Nanobody variants against an aspartate/homoserine dehydrogenase NAD-binding domain protein

The target is an aspartate/homoserine dehydrogenase NAD-binding domain-containing protein from Gammaproteobacteria, possibly a single domain of the full protein.

Target sequence: MADDTVNGDIRVALVGLGEIGELFAEMLLEQTQVKNAPVKIVAVADRHLDSPIALGFAQNNIPVFEDALDLVDLGDKVDIIFNLTENPSVDVSMNLRLMKNKNRHTVIVPVMVAKLLQVFFAD

Starting nanobody (VHH): QVQLVESGGGLVQAGGSLRLSCAASGFTEFDNVMAWYRQAPGKEREWVAAITKKGGETKYADSVKGRFTISRDNAKNTVYLQMNSLKPEDTAVYYCYVFEFRRYWGQGTQVTVSA

The predicted pose of the binder on its target:
């Protein structure tokens, strides 16, 4: 059966702009800019709103939230939320919020999957 | 590919001033953020100040507010850090940092503040 999920940009959000999050964001942006991959970052969450990377996202019209649950509350406008923290309680909290909101579309991805993706895209 | 060249470090007496510069090249159309970080011996690297390209918005770590001023000259792609009222605890290697979809770091410039 054909899957229509690839007819538009895949809308991703990122939680955590620490060391892992910065590397993942760099990788993702290179894939979208170099290969015209149909992916875009639509929002990020990080506790340090004054950090240079958070300011960079904000000045380029990508909203930055302090609370990861604000990403979940964007609803089905977000396809994938990457948890780029090393805190699994963030996964639990976001999944519980998805269930409360009855959102069956958005996928929460744990940090180990993001690390695996970095391996595949490293050259 | 962004290249960063730092200057302005040195030895200064407590209460004195220094001005750091970092010239950057190789930018694209993305609005970048330029910043300074520092690392004292035996400590983790810490953020000091940041400035956006668009609008020139500045942010400072609490430890330097009122003493340090970050500025940039977009025509020269150069960021400055004016450090006033220096204290011995400001002694560190100061790193220029640019975010433009990738992180770019300078090699660092030593600032030593003697009592």
């Amino acid at each position: 059966m054909a899957d229509d999920t690839v007819n538009g940009d895949i809308r991703v959000a990122l939680v955590g702009l620490g060391e892992i999050g910065e590397l993942f964001a760099e990788m993702l942006l290179e894939q979208t800019q170099v290969k015209n991959a149909p992916v875009k970052i639509v929002a990020v969450a990080d506790r340090h709103l004054d950090s240079p990377i958070a300011l960079g996202f904000a000045q380029n019209n990508i909203p930055v939230f302090e609370d990861a649950l604000d990403l979940v509350d964007l609803g089905d406008k977000v396809d994938i939320i990457f948890n780029l923290t090393e805190n699994p309680s963030v996964d639990v909290s976001m999944n519980l919020r998805l269930m409360k909101n009855k959102n069956r579309h958005t996928v929460i991805v744990p940090v180990m999957v993001a690390k695996l993706l970095q391996v595949f895209f490293a050259d | 590919q962004v290249q960063l060249v730092e200057s302005g470090g040195g030895l200064v007496q407590a209460g004195g001033s220094l001005r750091l510069s970092c010239a950057a090249s190789g930018f694209t159309e993305f609005d970048n953020v330029m910043a300074w970080y520092r690392q004292a011996p035996g400590k983790e690297r810490e953020w000091v100040a940041a400035i956006t390209k668009k609008g020139g918005e500045t942010k400072y770590a609490d430890s330097v507010k009122g003493r340090f001023t970050i500025s940039r000259d977009n025509a020269k792609n150069t960021v400055y850090l004016q450090m006033n009222s220096l204290k011995p605890e400001d002694t560190a290697v100061y790193y220029c940092y640019v975010f433009e979809f990738r992180r770019y770091w300078g090699q660092g410039t030593q600032v030593t503040v003697s009592a």

The site is mostly helical. One stretch of the target presents the acidic Glu22, Glu26 and Glu30 alongside Leu29 and Gln33. Another presents a nonpolar patch of Pro52, Ile53, Leu55 and Gly56, flanked by Asp50 and the amides Gln59 and Asn60.

All structures here are predictions, and every effect on binding is computed from them rather than measured. Numbering is sequential along each chain and follows no antibody scheme. Edited residues belong to the binder, and the residues they contact belong to the target. Each variant is built on the best design so far and compared with it.

Variant 1 combines p.Val33Ile in CDR1 with p.Phe99Tyr in CDR3. Val33 rests on the target's Pro52 and Leu55, and Phe99 on Ile53 and Gly56. The pair ranks worse, and the starting design stays. No reliable complex emerges, so the new contacts are unknown. Extra bulk or a hydroxyl could disturb the nonpolar patch, but the effects cannot be separated.

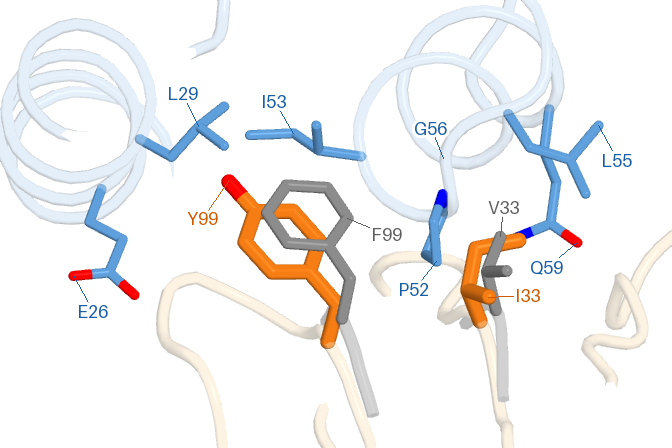
p.Val33Ile and p.Phe99Tyr near target Pro52, Ile53, Leu55 and Gly56, with old side chains gray, new ones orange and target residues blue. Throughout, dashed lines are the polar contacts of just the one model drawn; the discussion ignores those that don't recur across predictions.

Variant 2 makes p.Asp31Asn in CDR1 and p.Lys53Ser in CDR2. Both old residues hydrogen-bond through their backbones to the target's Gln59, and Asp31 also to Asn60. Predicted affinity is higher, and both edits are kept. Ser53 adds a side-chain hydrogen bond to Gln59, Asn31 retains the backbone bond to Asn60, and binder Phe30 now touches Gln33. Neutral polar groups may suit these amides, though neither edit can be credited alone.

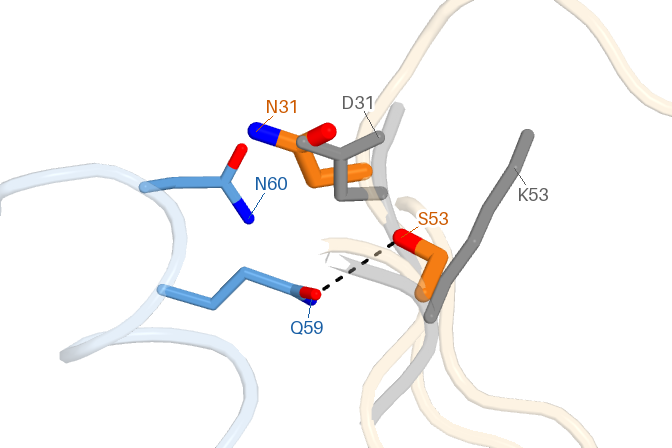
p.Asp31Asn and p.Lys53Ser with target Gln59 and Asn60.

Variant 3 is p.Phe99Trp, where the phenyl ring now lies against the target's Leu29, Ile53 and Gly56. The edit is predicted to be helpful and is carried forward. Trp99 meets the same partners, so its larger ring probably fills the space between the helices more completely.

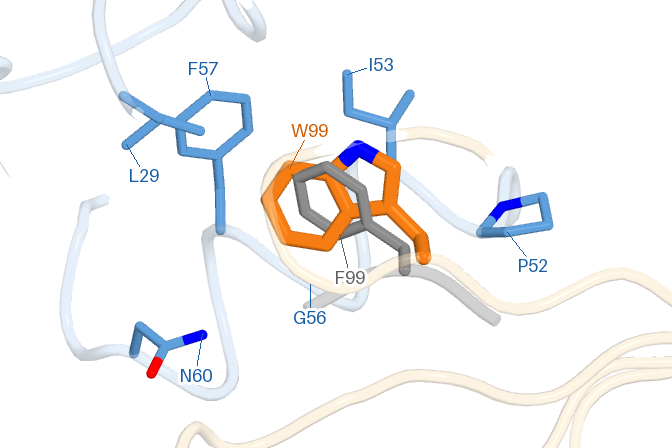
p.Phe99Trp among target Leu29, Pro52, Ile53 and Gly56.

Variant 4 is p.Arg102Tyr in CDR3. Arg102 leans on the target's Glu26 and forms a salt bridge with Glu30. The variant ranks worse and is dropped. Tyr102 touches both glutamates and hydrogen-bonds to Glu30, but a neutral hydroxyl seems a poor substitute for positive charge on this acidic face.

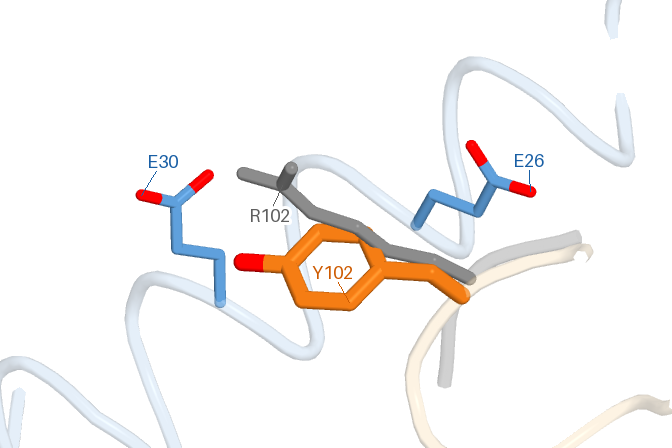
p.Arg102Tyr with target Glu26 and Glu30.

Variant 5, p.Arg102Gly, removes the side chain that contacts the target's Glu26 and Glu30. Predicted affinity is lower, so arginine stays. Gly102 only grazes Glu26. It offers neither charge nor packing surface, and may also loosen the loop.

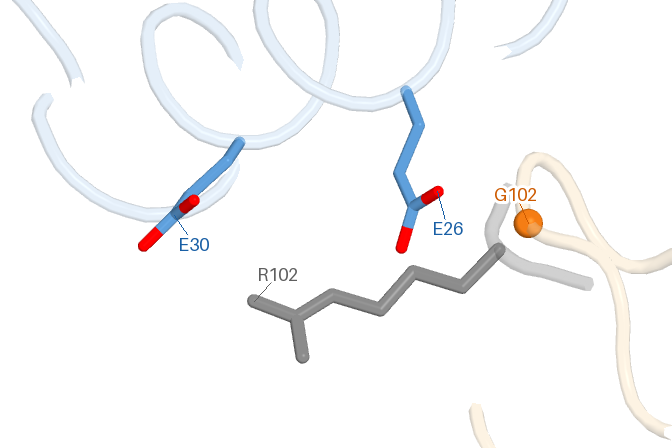
p.Arg102Gly with target Glu26 and Glu30.

Variant 6 is p.Phe101Asn in CDR3, replacing a ring that sits on the target's Leu29. It ranks better and becomes the best design so far. Asn101 keeps that contact and hydrogen-bonds to Gln33. Binder Trp99 trades Gly56 for Glu26, and binder Asn31 gains a hydrogen bond to Gln59. A small amide may fit this partly polar spot while letting its neighbors settle differently.

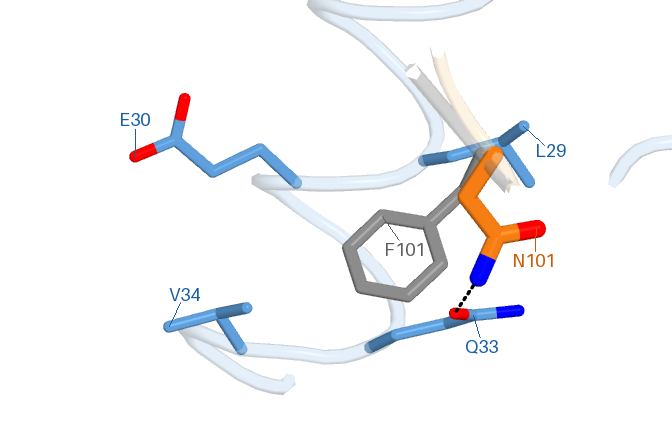
p.Phe101Asn near target Leu29, Glu30 and Gln33.

Variant 7 is p.Glu57Ile, at a CDR2 position with no lasting target contact. The edit is predicted to be harmless but brings no gain, and it is not adopted. Ile57 also stays clear of the target, which fits the neutral outcome.

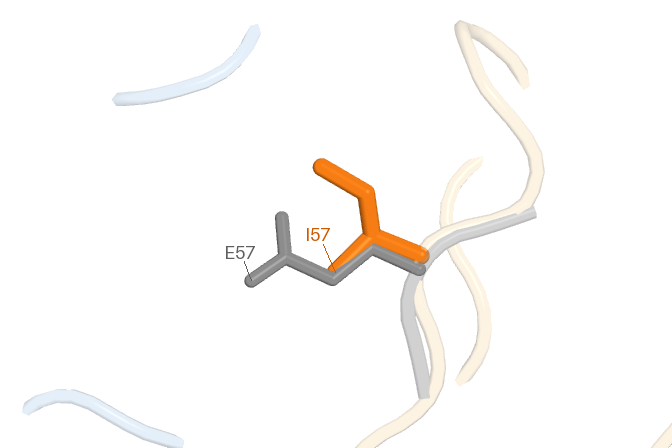
p.Glu57Ile, with no target residue close enough to draw.

Variant 8 takes p.Val33Ile alone, at the residue covering the target's Pro52 and Leu55. It is predicted to be harmful, and valine remains. Ile33 additionally reaches Gly56, but neighboring binder Asn32 loses its backbone hydrogen bond to Gln59. The extra carbon may nudge CDR1 out of place, costing more than the added packing returns.

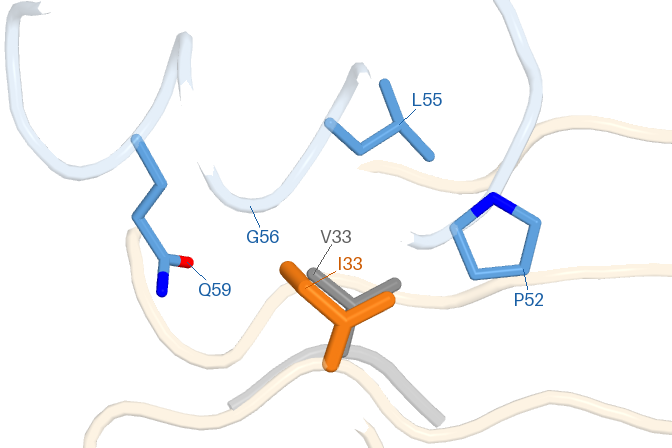
p.Val33Ile with target Pro52, Leu55, Gly56 and Gln59.

Variant 9 is p.Trp99Met. At this stage Trp99 touches the target's Glu26, Pro52 and Ile53. The variant ranks far worse and is discarded. With no dependable pose, there are no new contacts to examine. Hydrophobicity alone appears insufficient, perhaps because a slender, flexible chain cannot replace a broad, rigid ring.

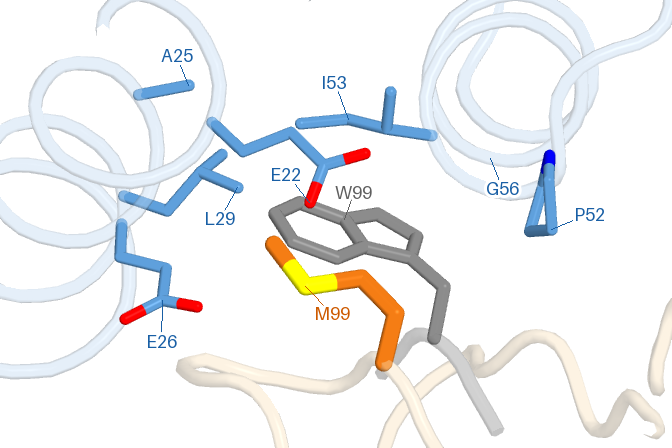
p.Trp99Met near target Glu26, Leu29, Pro52 and Ile53.

Variant 10 is p.Thr58Ala in CDR2, where threonine has no consistent target partner. Predicted affinity is higher, and the edit is kept. Ala58 has no such partner either, so the contacts do not explain the gain.

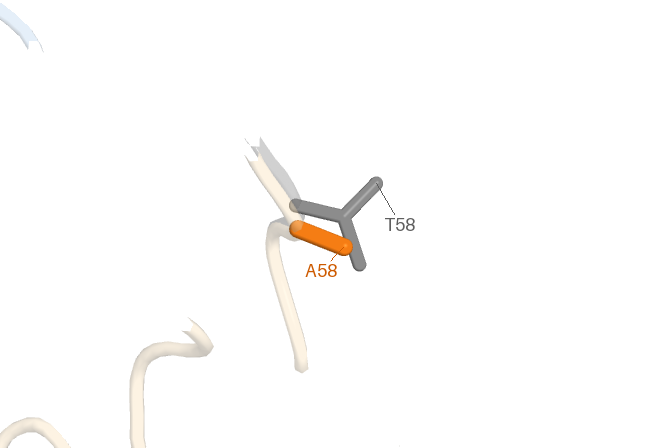
p.Thr58Ala, with no target residue within drawing range.

Variant 11 pairs p.Trp99Phe with p.Asn101Gly. Trp99 lies on the target's Glu26 and Ile53, while Asn101 touches Leu29 and hydrogen-bonds to Gln33. The combination ranks worse and is set aside. Phe99 contacts Ile53 and Gly56, and Gly101 merely brushes the target. Binder Tyr97 loses a hydrogen bond to Glu22, and binder Arg103 a salt bridge to Glu19. The smaller ring probably contributes, given variant 3, but glycine's share is unknown.

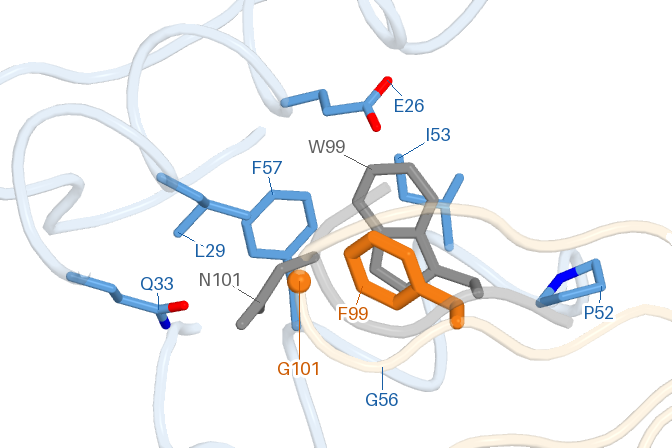
p.Trp99Phe and p.Asn101Gly near target Leu29, Gln33, Ile53 and Gly56.

Variant 12 is p.Asn101Ile, replacing the amide that meets the target's Leu29 and Gln33. Predicted affinity is much lower, so Asn101 stays. Ile101 still touches Leu29 but cannot hydrogen-bond to Gln33. Binder Trp99 shifts from Glu26 toward Leu29 and Gly56, and hydrogen bonds from binder Asn31 and Tyr97 disappear. A branched, nonpolar side chain may distort this part of CDR3.

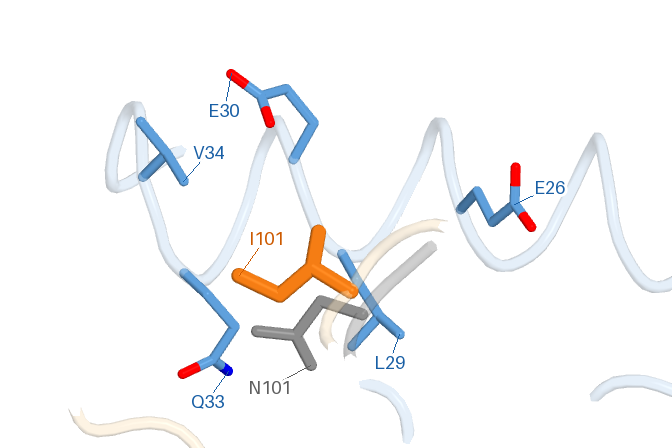
p.Asn101Ile near target Glu26, Leu29 and Gln33.

Variant 13 combines p.Lys59Asn in CDR2 with p.Arg103Leu in CDR3. Lys59 rests on the target's Asp50 and Leu55. Arg103 forms salt bridges with Glu19 and Glu22 and a backbone hydrogen bond to Glu26. Together the edits are predicted to be harmful, and neither is kept. Asn59 hydrogen-bonds to the Asp50 backbone, while Leu103 only leans on Glu26. Binder Ser53 and Lys54 lose their backbone bonds to Gln59, and binder Glu44 comes close to the like-charged Glu19. Removing positive charge at both positions may let the nanobody slip.

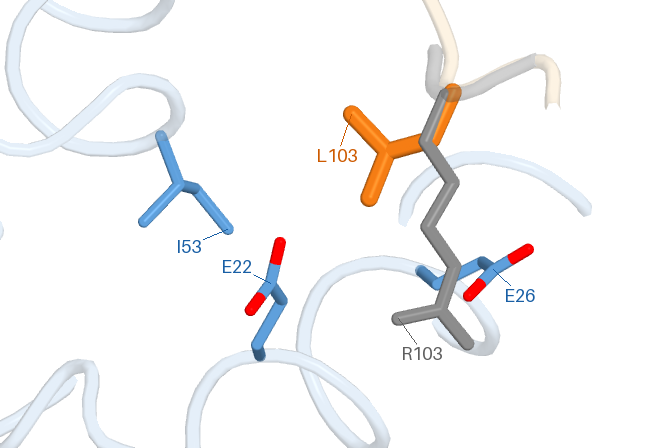
p.Arg103Leu near target Glu22, Glu26 and Ile53, with the old binder laid onto the new pose.

Variant 14 is p.Asn101Lys, again at the contact with the target's Leu29 and Gln33. It ranks worse and is not retained. Lys101 hydrogen-bonds to Gln33 but leaves Leu29, and binder Trp99 again moves off Glu26. The bond to Gln33 thus seems insufficient by itself, and asparagine's compact shape may matter more.

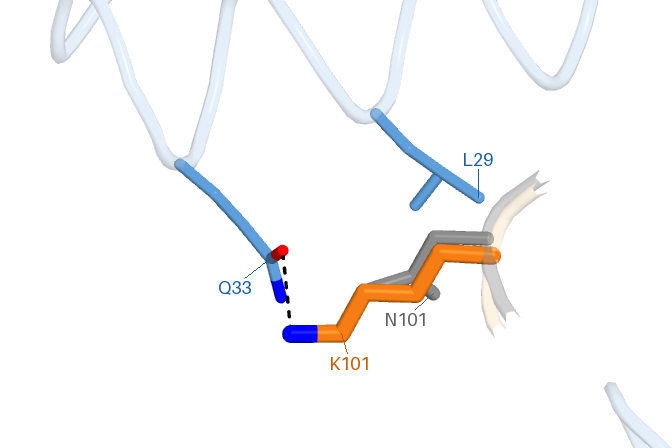
p.Asn101Lys with target Leu29 and Gln33.

Variant 15 makes p.Val33Leu, p.Lys54Asn, p.Lys59His and p.Trp99Leu. Val33 covers the target's Pro52 and Leu55, Lys54 bonds through its backbone to Gln59, Lys59 touches Asp50 and Leu55, and Trp99 meets Glu26 and Ile53. The set ranks far worse and is dropped. No trustworthy binding pose is found. Enlarging residue 33 and removing the ring at 99 both echo earlier losses, but no single edit can be blamed.

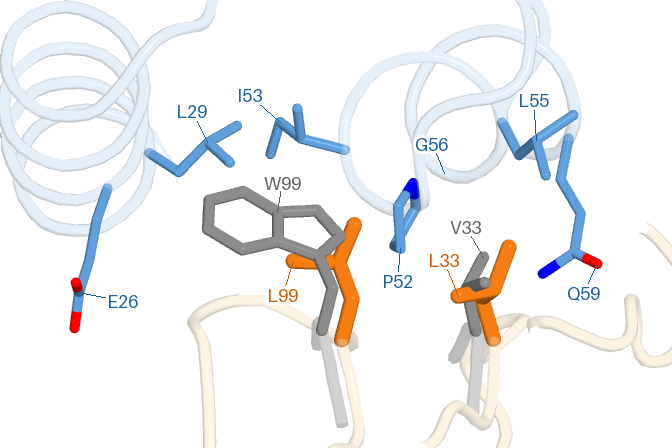
p.Trp99Leu and p.Val33Leu near target Leu29, Pro52, Ile53 and Leu55.

Variant 16 makes p.Thr28Leu in CDR1, p.Gly55Asp and p.Glu57Ile in CDR2, and p.Glu100Asp in CDR3. None of the old residues holds a stable target contact. The set is predicted to be helpful and is carried forward whole. The new residues also stay off the target. Binder Phe30 regains Gln33, and binder Asn31 now bonds to Gln59 through its backbone instead of its side chain. The Asn101 hydrogen bond to Gln33 and the Arg103 salt bridge to Glu19 are lost. These mixed changes do not explain the gain, which may be indirect.

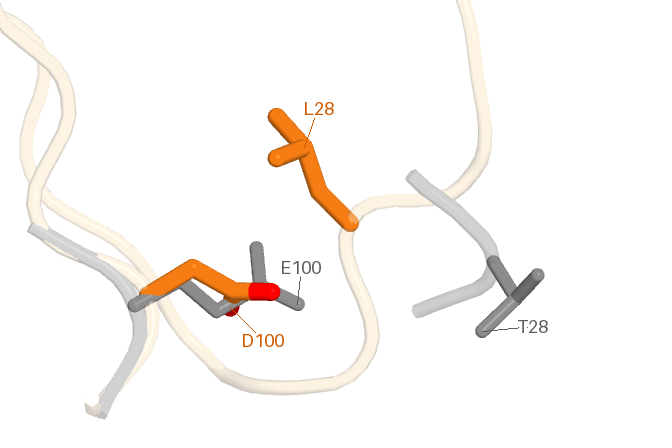
p.Thr28Leu and p.Glu100Asp, with the old binder laid onto the new pose and no target residue near enough to draw.

Variant 17 combines p.Phe30Tyr, p.Asn31Thr, p.Ser53Asn and p.Arg103Gly. Phe30 touches the target's Gln33, Asn31 bonds to Gln59 and Asn60, and Ser53 bonds to Gln59. Arg103 lies along Leu23 and forms salt bridges with Glu22 and Glu26. Predicted affinity is about unchanged, and the edits are not adopted. Thr31 still bonds to both amides, Asn53 keeps only the backbone bond, and Tyr30 and Gly103 make only glancing contact. Binder Lys54 gains a hydrogen bond to the Gln59 backbone, and binder Trp99 moves toward Glu22 and Pro52. These gains may offset the lost salt bridges.

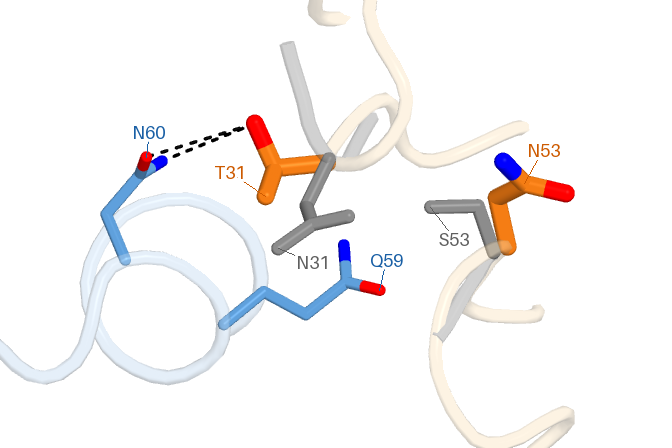
p.Asn31Thr and p.Ser53Asn with target Gln59 and Asn60.

The best design overall is variant 16, which ranks far better than the start and has a confidently predicted interface. It carries p.Thr28Leu, p.Asp31Asn, p.Lys53Ser, p.Gly55Asp, p.Glu57Ile, p.Thr58Ala, p.Phe99Trp, p.Glu100Asp and p.Phe101Asn.

Final sequence: QVQLVESGGGLVQAGGSLRLSCAASGFLEFNNVMAWYRQAPGKEREWVAAITSKDGIAKYADSVKGRFTISRDNAKNTVYLQMNSLKPEDTAVYYCYVWDNRRYWGQGTQVTVSA

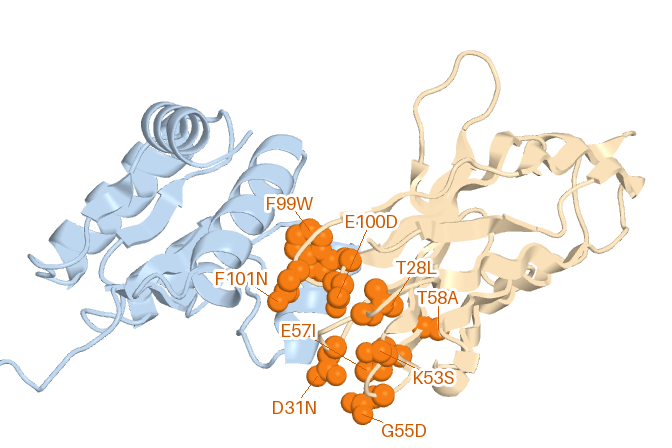
The final complex, with the target pale blue, the binder pale orange and side chains that differ from the start as orange spheres.

The predictions favor a large aromatic ring at binder position 99, where tryptophan covers the target's Ala25, Glu26, Leu29 and Ile53. They favor compact valine at 33, which surrounds the target's Pro52 together with binder Ala35, Tyr37, Trp47 and Tyr97. The target's Gln59 and Asn60 are held largely by backbone hydrogen bonds from binder positions 31, 32, 53 and 54, with small neutral polar side chains suiting 31 and 53.

In CDR3, asparagine is preferred at 101, although its bond to the target's Gln33 does not persist. Arginine is preferred at 102, although in the final model it only rests on Glu26. Binder Arg103 pairs with Glu22 and Glu26, but its removal is tolerated in one combination.

The computed results argue against extra bulk at binder position 33, methionine in place of the ring at 99, isoleucine or lysine at 101, and tyrosine or glycine at 102. They also disfavor removing the positive charges at 59 and 103 together.